# A nanobody against a family C78 peptidase

A phenylalanine projects from a helix of the target, a eukaryotic peptidase of family C78, with an aspartate one turn away. Beside this helix run strands that offer a tyrosine and a valine. The starting binder, a 124-residue nanobody, covers the site mainly with its CDR3 loop and reaches the edge with CDR1. Every structure here is computed, and every statement about binding is inferred from those structures, without any measurement.

Target sequence: MQNGIDDAGALTYLNFAGWGCAYRSLQSIWSWFILNGFTDKPVPTHLDIQKCLVEIKDKEEKFIGSRQWIGSTEIGFVLDHMLGIESRYIVTNSGGEVAERARELLQHFQTVGSPVMIGGAQLAHTILGVDFDENSGECKFLVLDPHYTGSEDLKTVLSKGWCGWKPASFWHTEHFYNIVLPQTPTNVL

Starting nanobody: QVQLVESGGSLVQPGGSLRLSCAASGRSLDEFSIGWFRQAPGKEREFVAAIRWSDGTTNYADSAKGRFTLSRDNTKNTVYLQMNSLKPDDTAVYYCAALVSPVGYVKASYAVYWGQGTQVTVSS

The two are predicted to dock like this:
Amino acid sequence: MQNGIDDAGALTYLNFAGWGCAYRSLQSIWSWFILNGFTDKPVPTHLDIQKCLVEIKDKEEKFIGSRQWIGSTEIGFVLDHMLGIESRYIVTNSGGEVAERARELLQHFQTVGSPVMIGGAQLAHTILGVDFDENSGECKFLVLDPHYTGSEDLKTVLSKGWCGWKPASFWHTEHFYNIVLPQTPTNVL
Amino acid sequence: QVQLVESGGSLVQPGGSLRLSCAASGRSLDEFSIGWFRQAPGKEREFVAAIRWSDGTTNYADSAKGRFTLSRDNTKNTVYLQMNSLKPDDTAVYYCAALVSPVGYVKASYAVYWGQGTQVTVSS
Repeated sequence: MQNGIDDAGALTYLNFAGWGCAYRSLQSIWSWFILNGFTDKPVPTHLDIQKCLVEIKDKEEKFIGSRQWIGSTEIGFVLDHMLGIESRYIVTNSGGEVAERARELLQHFQTVGSPVMIGGAQLAHTILGVDFDENSGECKFLVLDPHYTGSEDLKTVLSKGWCGWKPASFWHTEHFYNIVLPQTPTNVL
Repeated sequence: QVQLVESGGSLVQPGGSLRLSCAASGRSLDEFSIGWFRQAPGKEREFVAAIRWSDGTTNYADSAKGRFTLSRDNTKNTVYLQMNSLKPDDTAVYYCAALVSPVGYVKASYAVYWGQGTQVTVSS
């Protein structure tokens, strides 16, 4: 899967300082569902996302227009409410537990294939894949840079390192992480 | 990891009462809601009730409102489901779950951890 983000779509998303990383991750995941034919609903704006969270009473009215963060669970809420897409969740206490759960992520990418969002350590990242070595237990995570704007073609994005493989040590041992794994609507399994 | 152990399921007569317990261990519950789901033979697992651990906010399925009450004991990391006015339709395996649920949206898909279940049978 080619990251689920096209160059033209990403150009419309302004790079907001730090607080917007999870919003962009949701927008990237949404784009993947459009590109794979699961929905034709347009990618929501930051305000659309905030309005959704208030509508379902997850946040108070003052959240709309704010620069407040969202986490992996809020991404799942928005996908569920606006698209009817259910998600699985992985909750960890540390970066070490993220690595321990790499087999579940591998299975997700091998079956469902949607991008996932991991939130923790005051950052949000989009994970696009996992490479797991059965013999050594070593794993690497394909991570989309949260500052990627999509103003470049895919070949340039890869060569410039906007999407790169990160070792398990990328996840901080002193921080919890929550992962949302959006599922496809075909509840075959 | 959170480990959830249900107890209190038994055979009761229609109109009777039961109190189910869900004891949690392994980590802090502050980021979770604890919910009860049930599954009757041949049916899908359905939501019964949930309580947000941090503030005690409760949410009940329509089938449970007025008859079932959730409470929690912070010192024992335990959630209780008091079930009154039991009906044969309440017969099911009752499962405890730790959820990352939003307010107003409680589904099995939000469950991160599950217990093994406890059988409730309502029969004369």

Residues are numbered sequentially along each chain, not by an antibody scheme. All edits are in the binder. Each mutant is made from, and compared with, the best design so far, called the reference.

## CDR3 and the helical face

Engagement of the target by the Tyr110Phe mutant is predicted to intensify. The binder's Tyr110 rests on the target's Phe77 and Tyr89 and forms a hydrogen bond with its Asp80. Phenylalanine keeps the aromatic contacts and simply packs against Asp80, which now accepts a hydrogen bond from the binder's Tyr105. A hydroxyl must shed water to enter an interface, and this one may not repay the cost. The mutant becomes the reference.

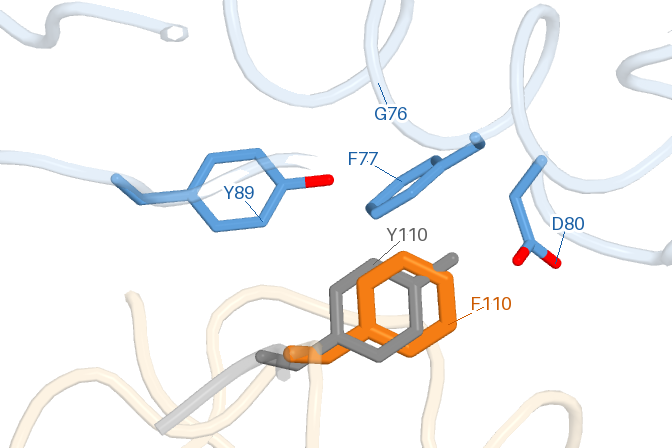
Tyr110Phe, with the old side chain in gray, the new one in orange and the target's Gly76, Phe77, Asp80 and Tyr89 in blue. The close-ups each come from a single predicted structure, whose polar contacts are dashed; only those that persist from model to model count as bonds in the text.

With Ser101Lys installed, the nanobody is expected to be an inferior binder. Serine lies against the target's Phe77, whereas lysine finds no stable partner. The binder's Pro102 also loses touch with target Asp58, and its Phe110 with Asp80. A long, charged side chain seems to fit poorly here and to unsettle its neighbors, so serine stays.

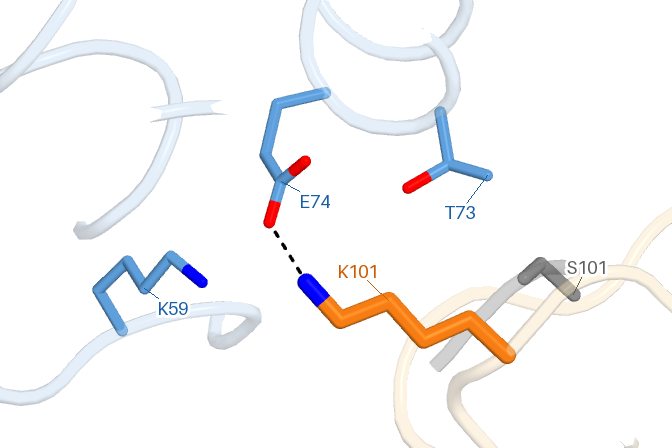
Ser101Lys near the target's Lys59, Thr73 and Glu74, with the old binder laid onto the new pose.

For Val100Ile, the predicted call is worse. Both side chains pack against the target's Thr73 and Tyr89, so the extra carbon of isoleucine reaches no new partner. The contacts do not explain the decline, and the reference keeps valine.

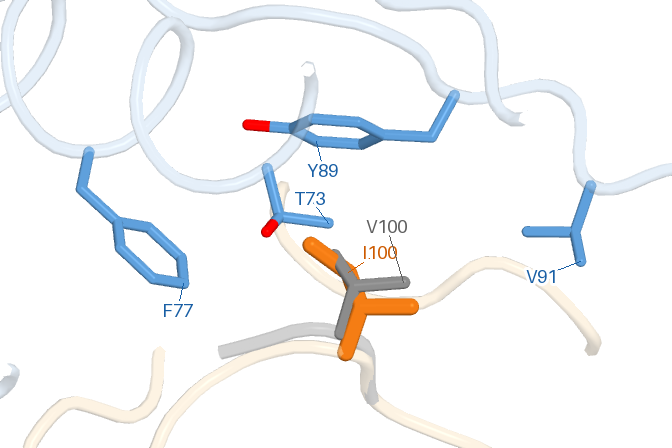
Val100Ile among the target's Thr73, Phe77, Tyr89 and Val91.

The Tyr105Thr mutant shows a large fall in computed affinity. Tyrosine packs on the target's Ile56 and Asp80 and makes hydrogen bonds to Asp80 and the backbone of His81. Threonine manages only a hydrogen bond to the backbone of Ile56, while the binder's Ser101 leaves Phe77 and its Phe110 leaves Asp80. Threonine has a hydroxyl too, but is presumably too short to carry it to the same place. The edit is dropped.

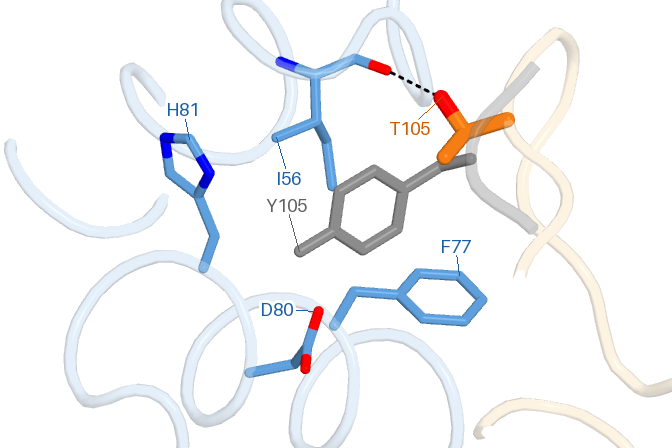
Tyr105Thr beside the target's Ile56, Phe77, Asp80 and His81.

When Val100Ile and Ser101Lys are combined, predicted engagement wanes. Isoleucine now reaches the target's Val91 and Asn178 as well as Thr73 and Tyr89. In CDR1, Arg27 gains packing on target Asn93, and Glu31 on Phe176. Yet lysine again gives up the serine's contact with Phe77, and the binder's Pro102 again parts from Asp58. A broader footprint need not mean a better design, and the reference stands.

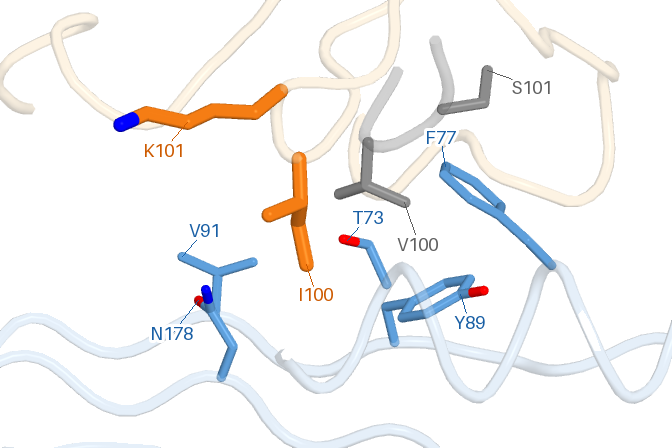
Val100Ile and Ser101Lys, with the target's Thr73, Phe77, Tyr89, Val91 and Asn178.

With Pro102Gly and Gly104Asn installed, the model yields a far superior binder. Proline lies on the target's Asp58 and Phe77, while the glycine replacing it only grazes Phe77. At position 104, where glycine has no lasting contact, asparagine packs against target Lys57 and forms a hydrogen bond with its backbone. Removing the rigid proline may let the loop settle differently, and the amide may secure it, but neither edit is tested alone, so they share the credit. Both pass into the reference.

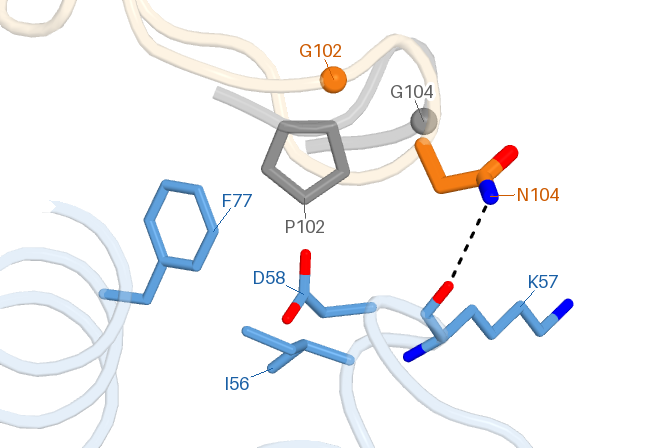
Pro102Gly and Gly104Asn near the target's Ile56, Lys57, Asp58 and Phe77.

For the reversion Phe110Tyr, the predicted call is far worse. The ring still meets the target's Phe77 and Tyr89, and packing against Asp80 gives way to a hydrogen bond. Phenylalanine is thus preferred with either version of the loop, and it stays. The likely lesson is that a hydrogen bond can be worth less than the price of placing a polar group among aromatic rings.

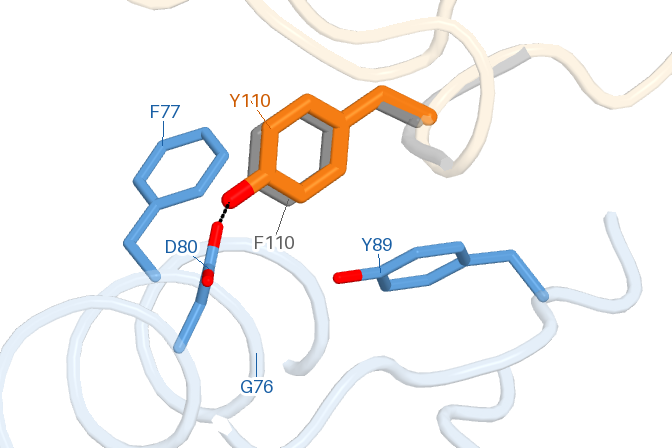
Phe110Tyr beside the target's Gly76, Phe77, Asp80 and Tyr89.

## The strands and the neighboring loops

Computed affinity goes down in the Tyr113Ile mutant. This CDR3 tyrosine only brushes the target's Val91, and isoleucine makes no consistent contact. So faint a touch hardly accounts for the result; the ring may also support the base of the binder's own loop. Tyrosine is retained.

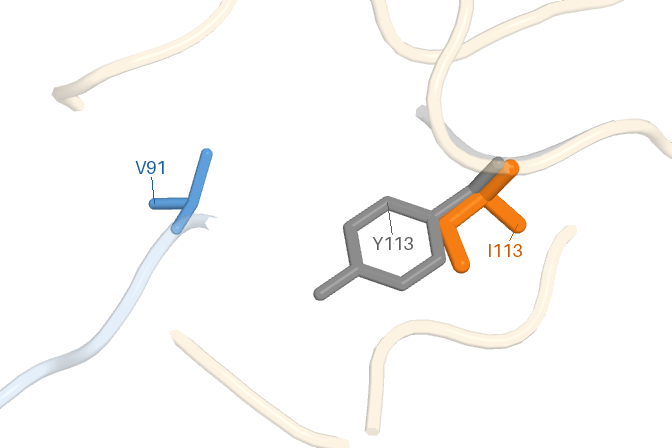
Tyr113Ile near the target's Val91.

Engagement by the Ser109Leu mutant is predicted to wane sharply. Leucine packs against the target's Glu86 just as serine does, but the binder's Tyr105 loses its hydrogen bond to the backbone of target His81. A bulky hydrophobic group is a poor neighbor for a carboxylate, and it may nudge the loop out of position. The reference is unchanged.

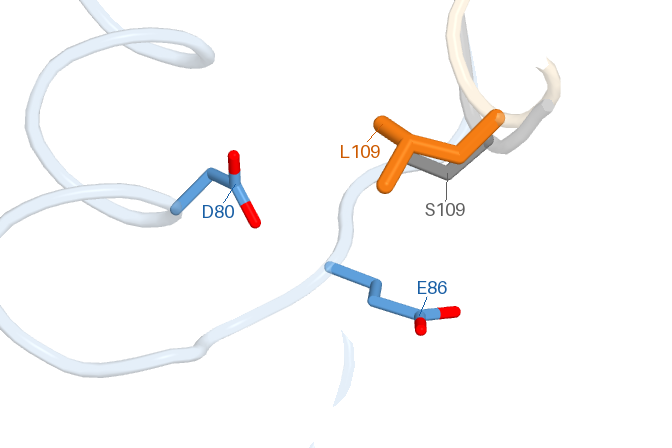
Ser109Leu beside the target's Asp80 and Glu86.

With Phe32Gln installed in CDR1, the nanobody is modelled as an inferior binder. Phenylalanine covers the target's Val91, and glutamine fails to hold on to anything. A flexible polar side chain is probably a poor substitute for a ring on this hydrophobic spot, so the edit is discarded.

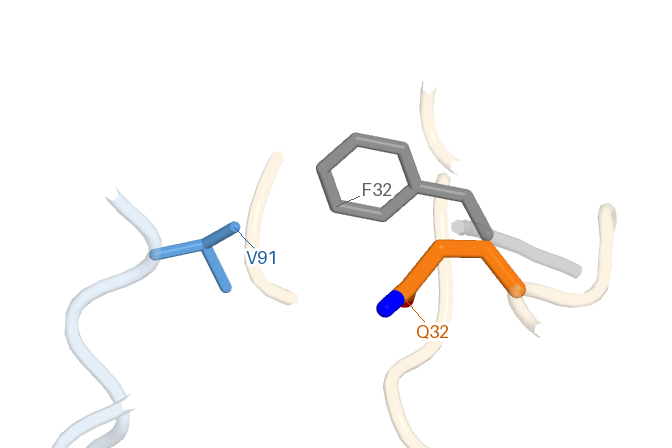
Phe32Gln near the target's Val91.

For Val100Ile, now made in the loop bearing Gly102 and Asn104, the predicted call is better. Isoleucine keeps the valine's contacts with the target's Thr73 and Tyr89 and adds Phe77, while the binder's Glu31 gains a hydrogen bond to target Asn178. The same edit lowers predicted binding when Pro102 and Gly104 are present. Perhaps the altered loop gives the extra carbon access to Phe77; in any case, the value of an edit depends on its background. This mutant becomes the reference.

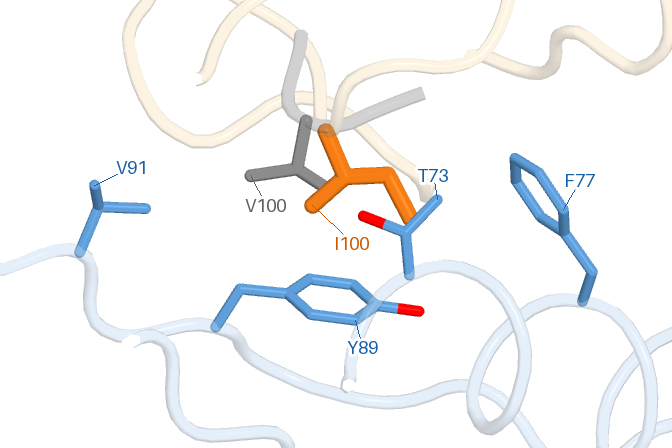
Val100Ile with the target's Thr73, Phe77, Tyr89 and Val91 around it.

The Arg27Asn mutant has a lower computed affinity. In the reference, this CDR1 arginine donates a hydrogen bond to the backbone of the target's Val91 and forms a salt bridge with Glu97. Asparagine loses both and makes only glancing contact with Asn93. It appears to lack the necessary reach and charge, and arginine stays.

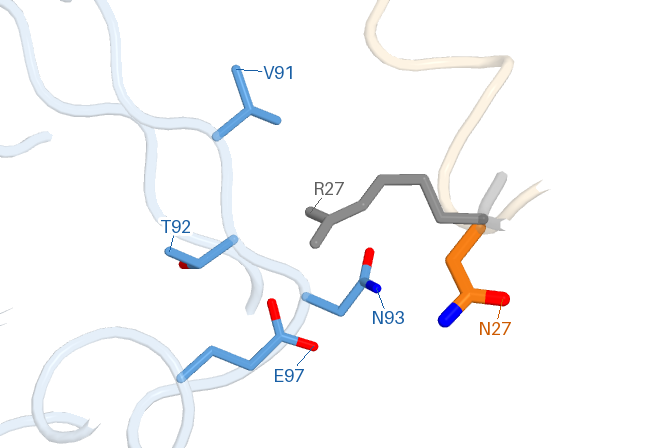
Arg27Asn near the target's Val91, Thr92, Asn93 and Glu97.

## Asp80 and the surrounding surface

Predicted engagement wanes with Lys107Arg. The binder's lysine lies against the target's Asp80 and forms a salt bridge with it, whereas arginine scarcely reaches that residue. The charge is the same, so geometry is the likely cause: a broad guanidinium group may not fit where a compact amine does. Lysine is kept.

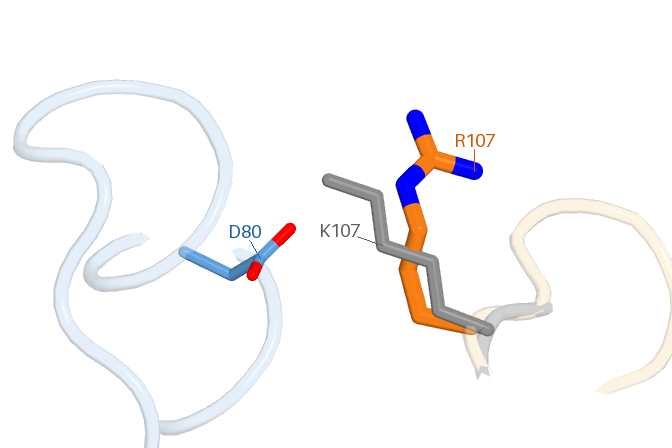
Lys107Arg beside the target's Asp80.

With Tyr105Glu installed, the nanobody is expected to be a far inferior binder. In the current reference, tyrosine packs against the target's Ile56, Phe77, Asp80 and His81 and forms a hydrogen bond with Asp80. The mutant has no reliably predicted pose, so its contacts cannot be described. Losing the ring and bringing a negative charge toward Asp80 are both plausible causes. The edit is dropped.

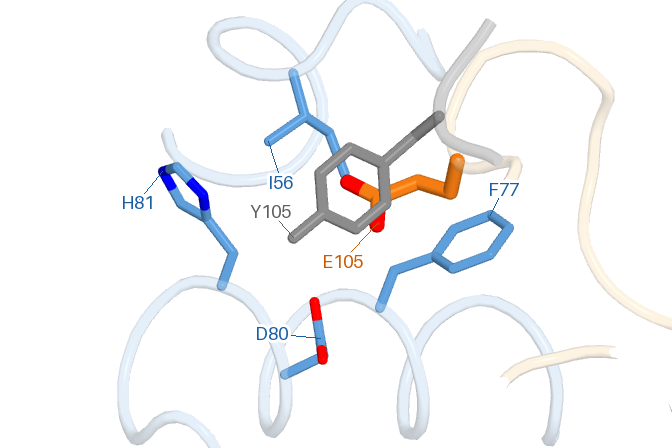
Tyr105Glu laid onto the earlier design's pose, with the target's Ile56, Phe77, Asp80 and His81.

For Tyr105Phe, the predicted call is far worse. The ring remains on the target's Ile56 and Phe77 but loses His81 and Asp80, including the hydrogen bond. The binder's Ser101 gains contact with Phe77, while its Glu31 lets go of Asn178 and its Phe110 of Asp80. Together with the threonine and glutamate results, this suggests that position 105 needs both a ring and a hydroxyl at its tip. Tyrosine stays, although the same exchange is favorable at position 110.

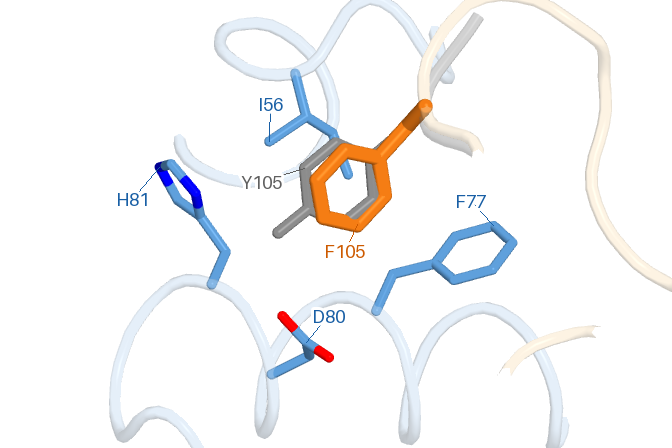
Tyr105Phe among the target's Ile56, Phe77, Asp80 and His81.

Computed affinity is about level in the mutant carrying Arg27Lys and Ser109Gly. Lysine preserves the arginine's hydrogen bond to the target's Val91 backbone and its salt bridge with Glu97, though it comes close to the like charge of target Arg101. Glycine gives up the serine's contact with Glu86 and lightly touches Ser87 and Tyr89. Both edits may be tolerated, or their effects may cancel. Neither is carried forward.

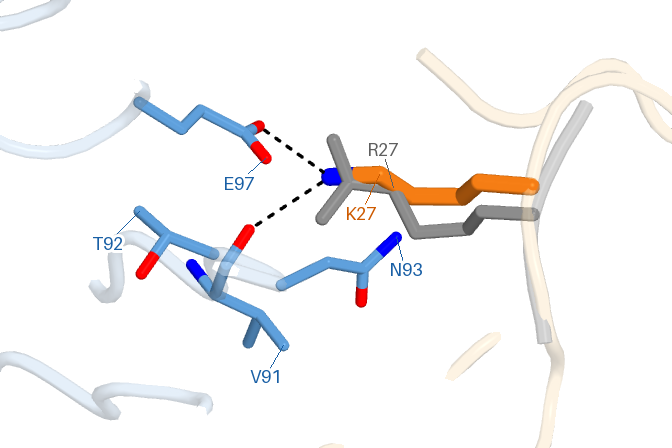
Arg27Lys near the target's Val91, Thr92, Asn93 and Glu97.

Engagement by the mutant with Phe32Tyr and Phe110Ile is predicted to wane greatly. Tyr32 keeps the target's Val91 and adds Phe176. Ile110 packs on Thr73, Phe77 and Tyr89, where the reference's phenylalanine lies on Phe77 and Asp80. The pose shifts, bringing binder Ser28 onto Phe176, Ile100 onto Val91 and Ser101 onto Thr73. Meanwhile Arg27 loses its hydrogen bond to the Val91 backbone, Glu31 its bond to Asn178, and Ile100 its contact with Phe77. The new packing seems not to offset these losses, but the blame cannot be assigned to either edit alone. The reference stands.

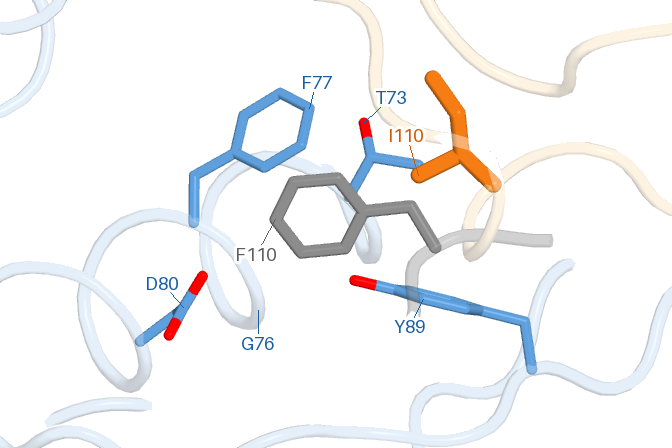
Phe110Ile among the target's Thr73, Gly76, Phe77, Asp80 and Tyr89.

## The interface as a whole

The best design carries Val100Ile, Pro102Gly, Gly104Asn and Tyr110Phe. It is predicted to bind far better than the starting nanobody, and its interface is modelled with confidence.

Final nanobody: QVQLVESGGSLVQPGGSLRLSCAASGRSLDEFSIGWFRQAPGKEREFVAAIRWSDGTTNYADSAKGRFTLSRDNTKNTVYLQMNSLKPDDTAVYYCAALISGVNYVKASFAVYWGQGTQVTVSS

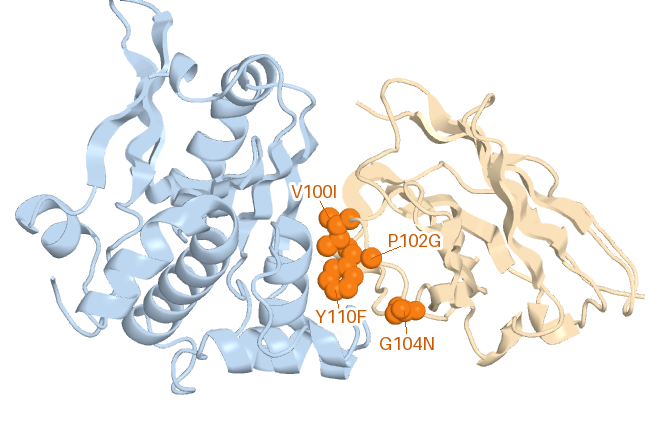
The whole final complex, with the target in pale blue, the binder in pale orange and the side chains that differ from the start as orange spheres.

The predictions favor a binder that surrounds the target's Phe77 and Asp80. Binder position 105 calls for tyrosine, with its ring on Ile56 and Phe77 and its hydroxyl at Asp80. Position 110 prefers a plain phenyl ring, and position 107 a lysine for the salt bridge to Asp80. Glycine at 102 and asparagine at 104 are favored as a pair, with the asparagine holding the backbone of target Lys57. In that loop, isoleucine at 100 bridges the target's Thr73, Phe77 and Tyr89.

Toward the edge, the predictions favor a long, positive side chain at binder position 27 for the target's Glu97 and Val91 backbone, phenylalanine at 32 over Val91, and the original tyrosine at 113. Glu31 adds contacts with target Phe176 and Asn178, though it is never itself varied. The models argue against lysine at 101, leucine at 109, arginine at 107, a hydroxyl on the ring at 110 and, most consistently, giving up the tyrosine at 105.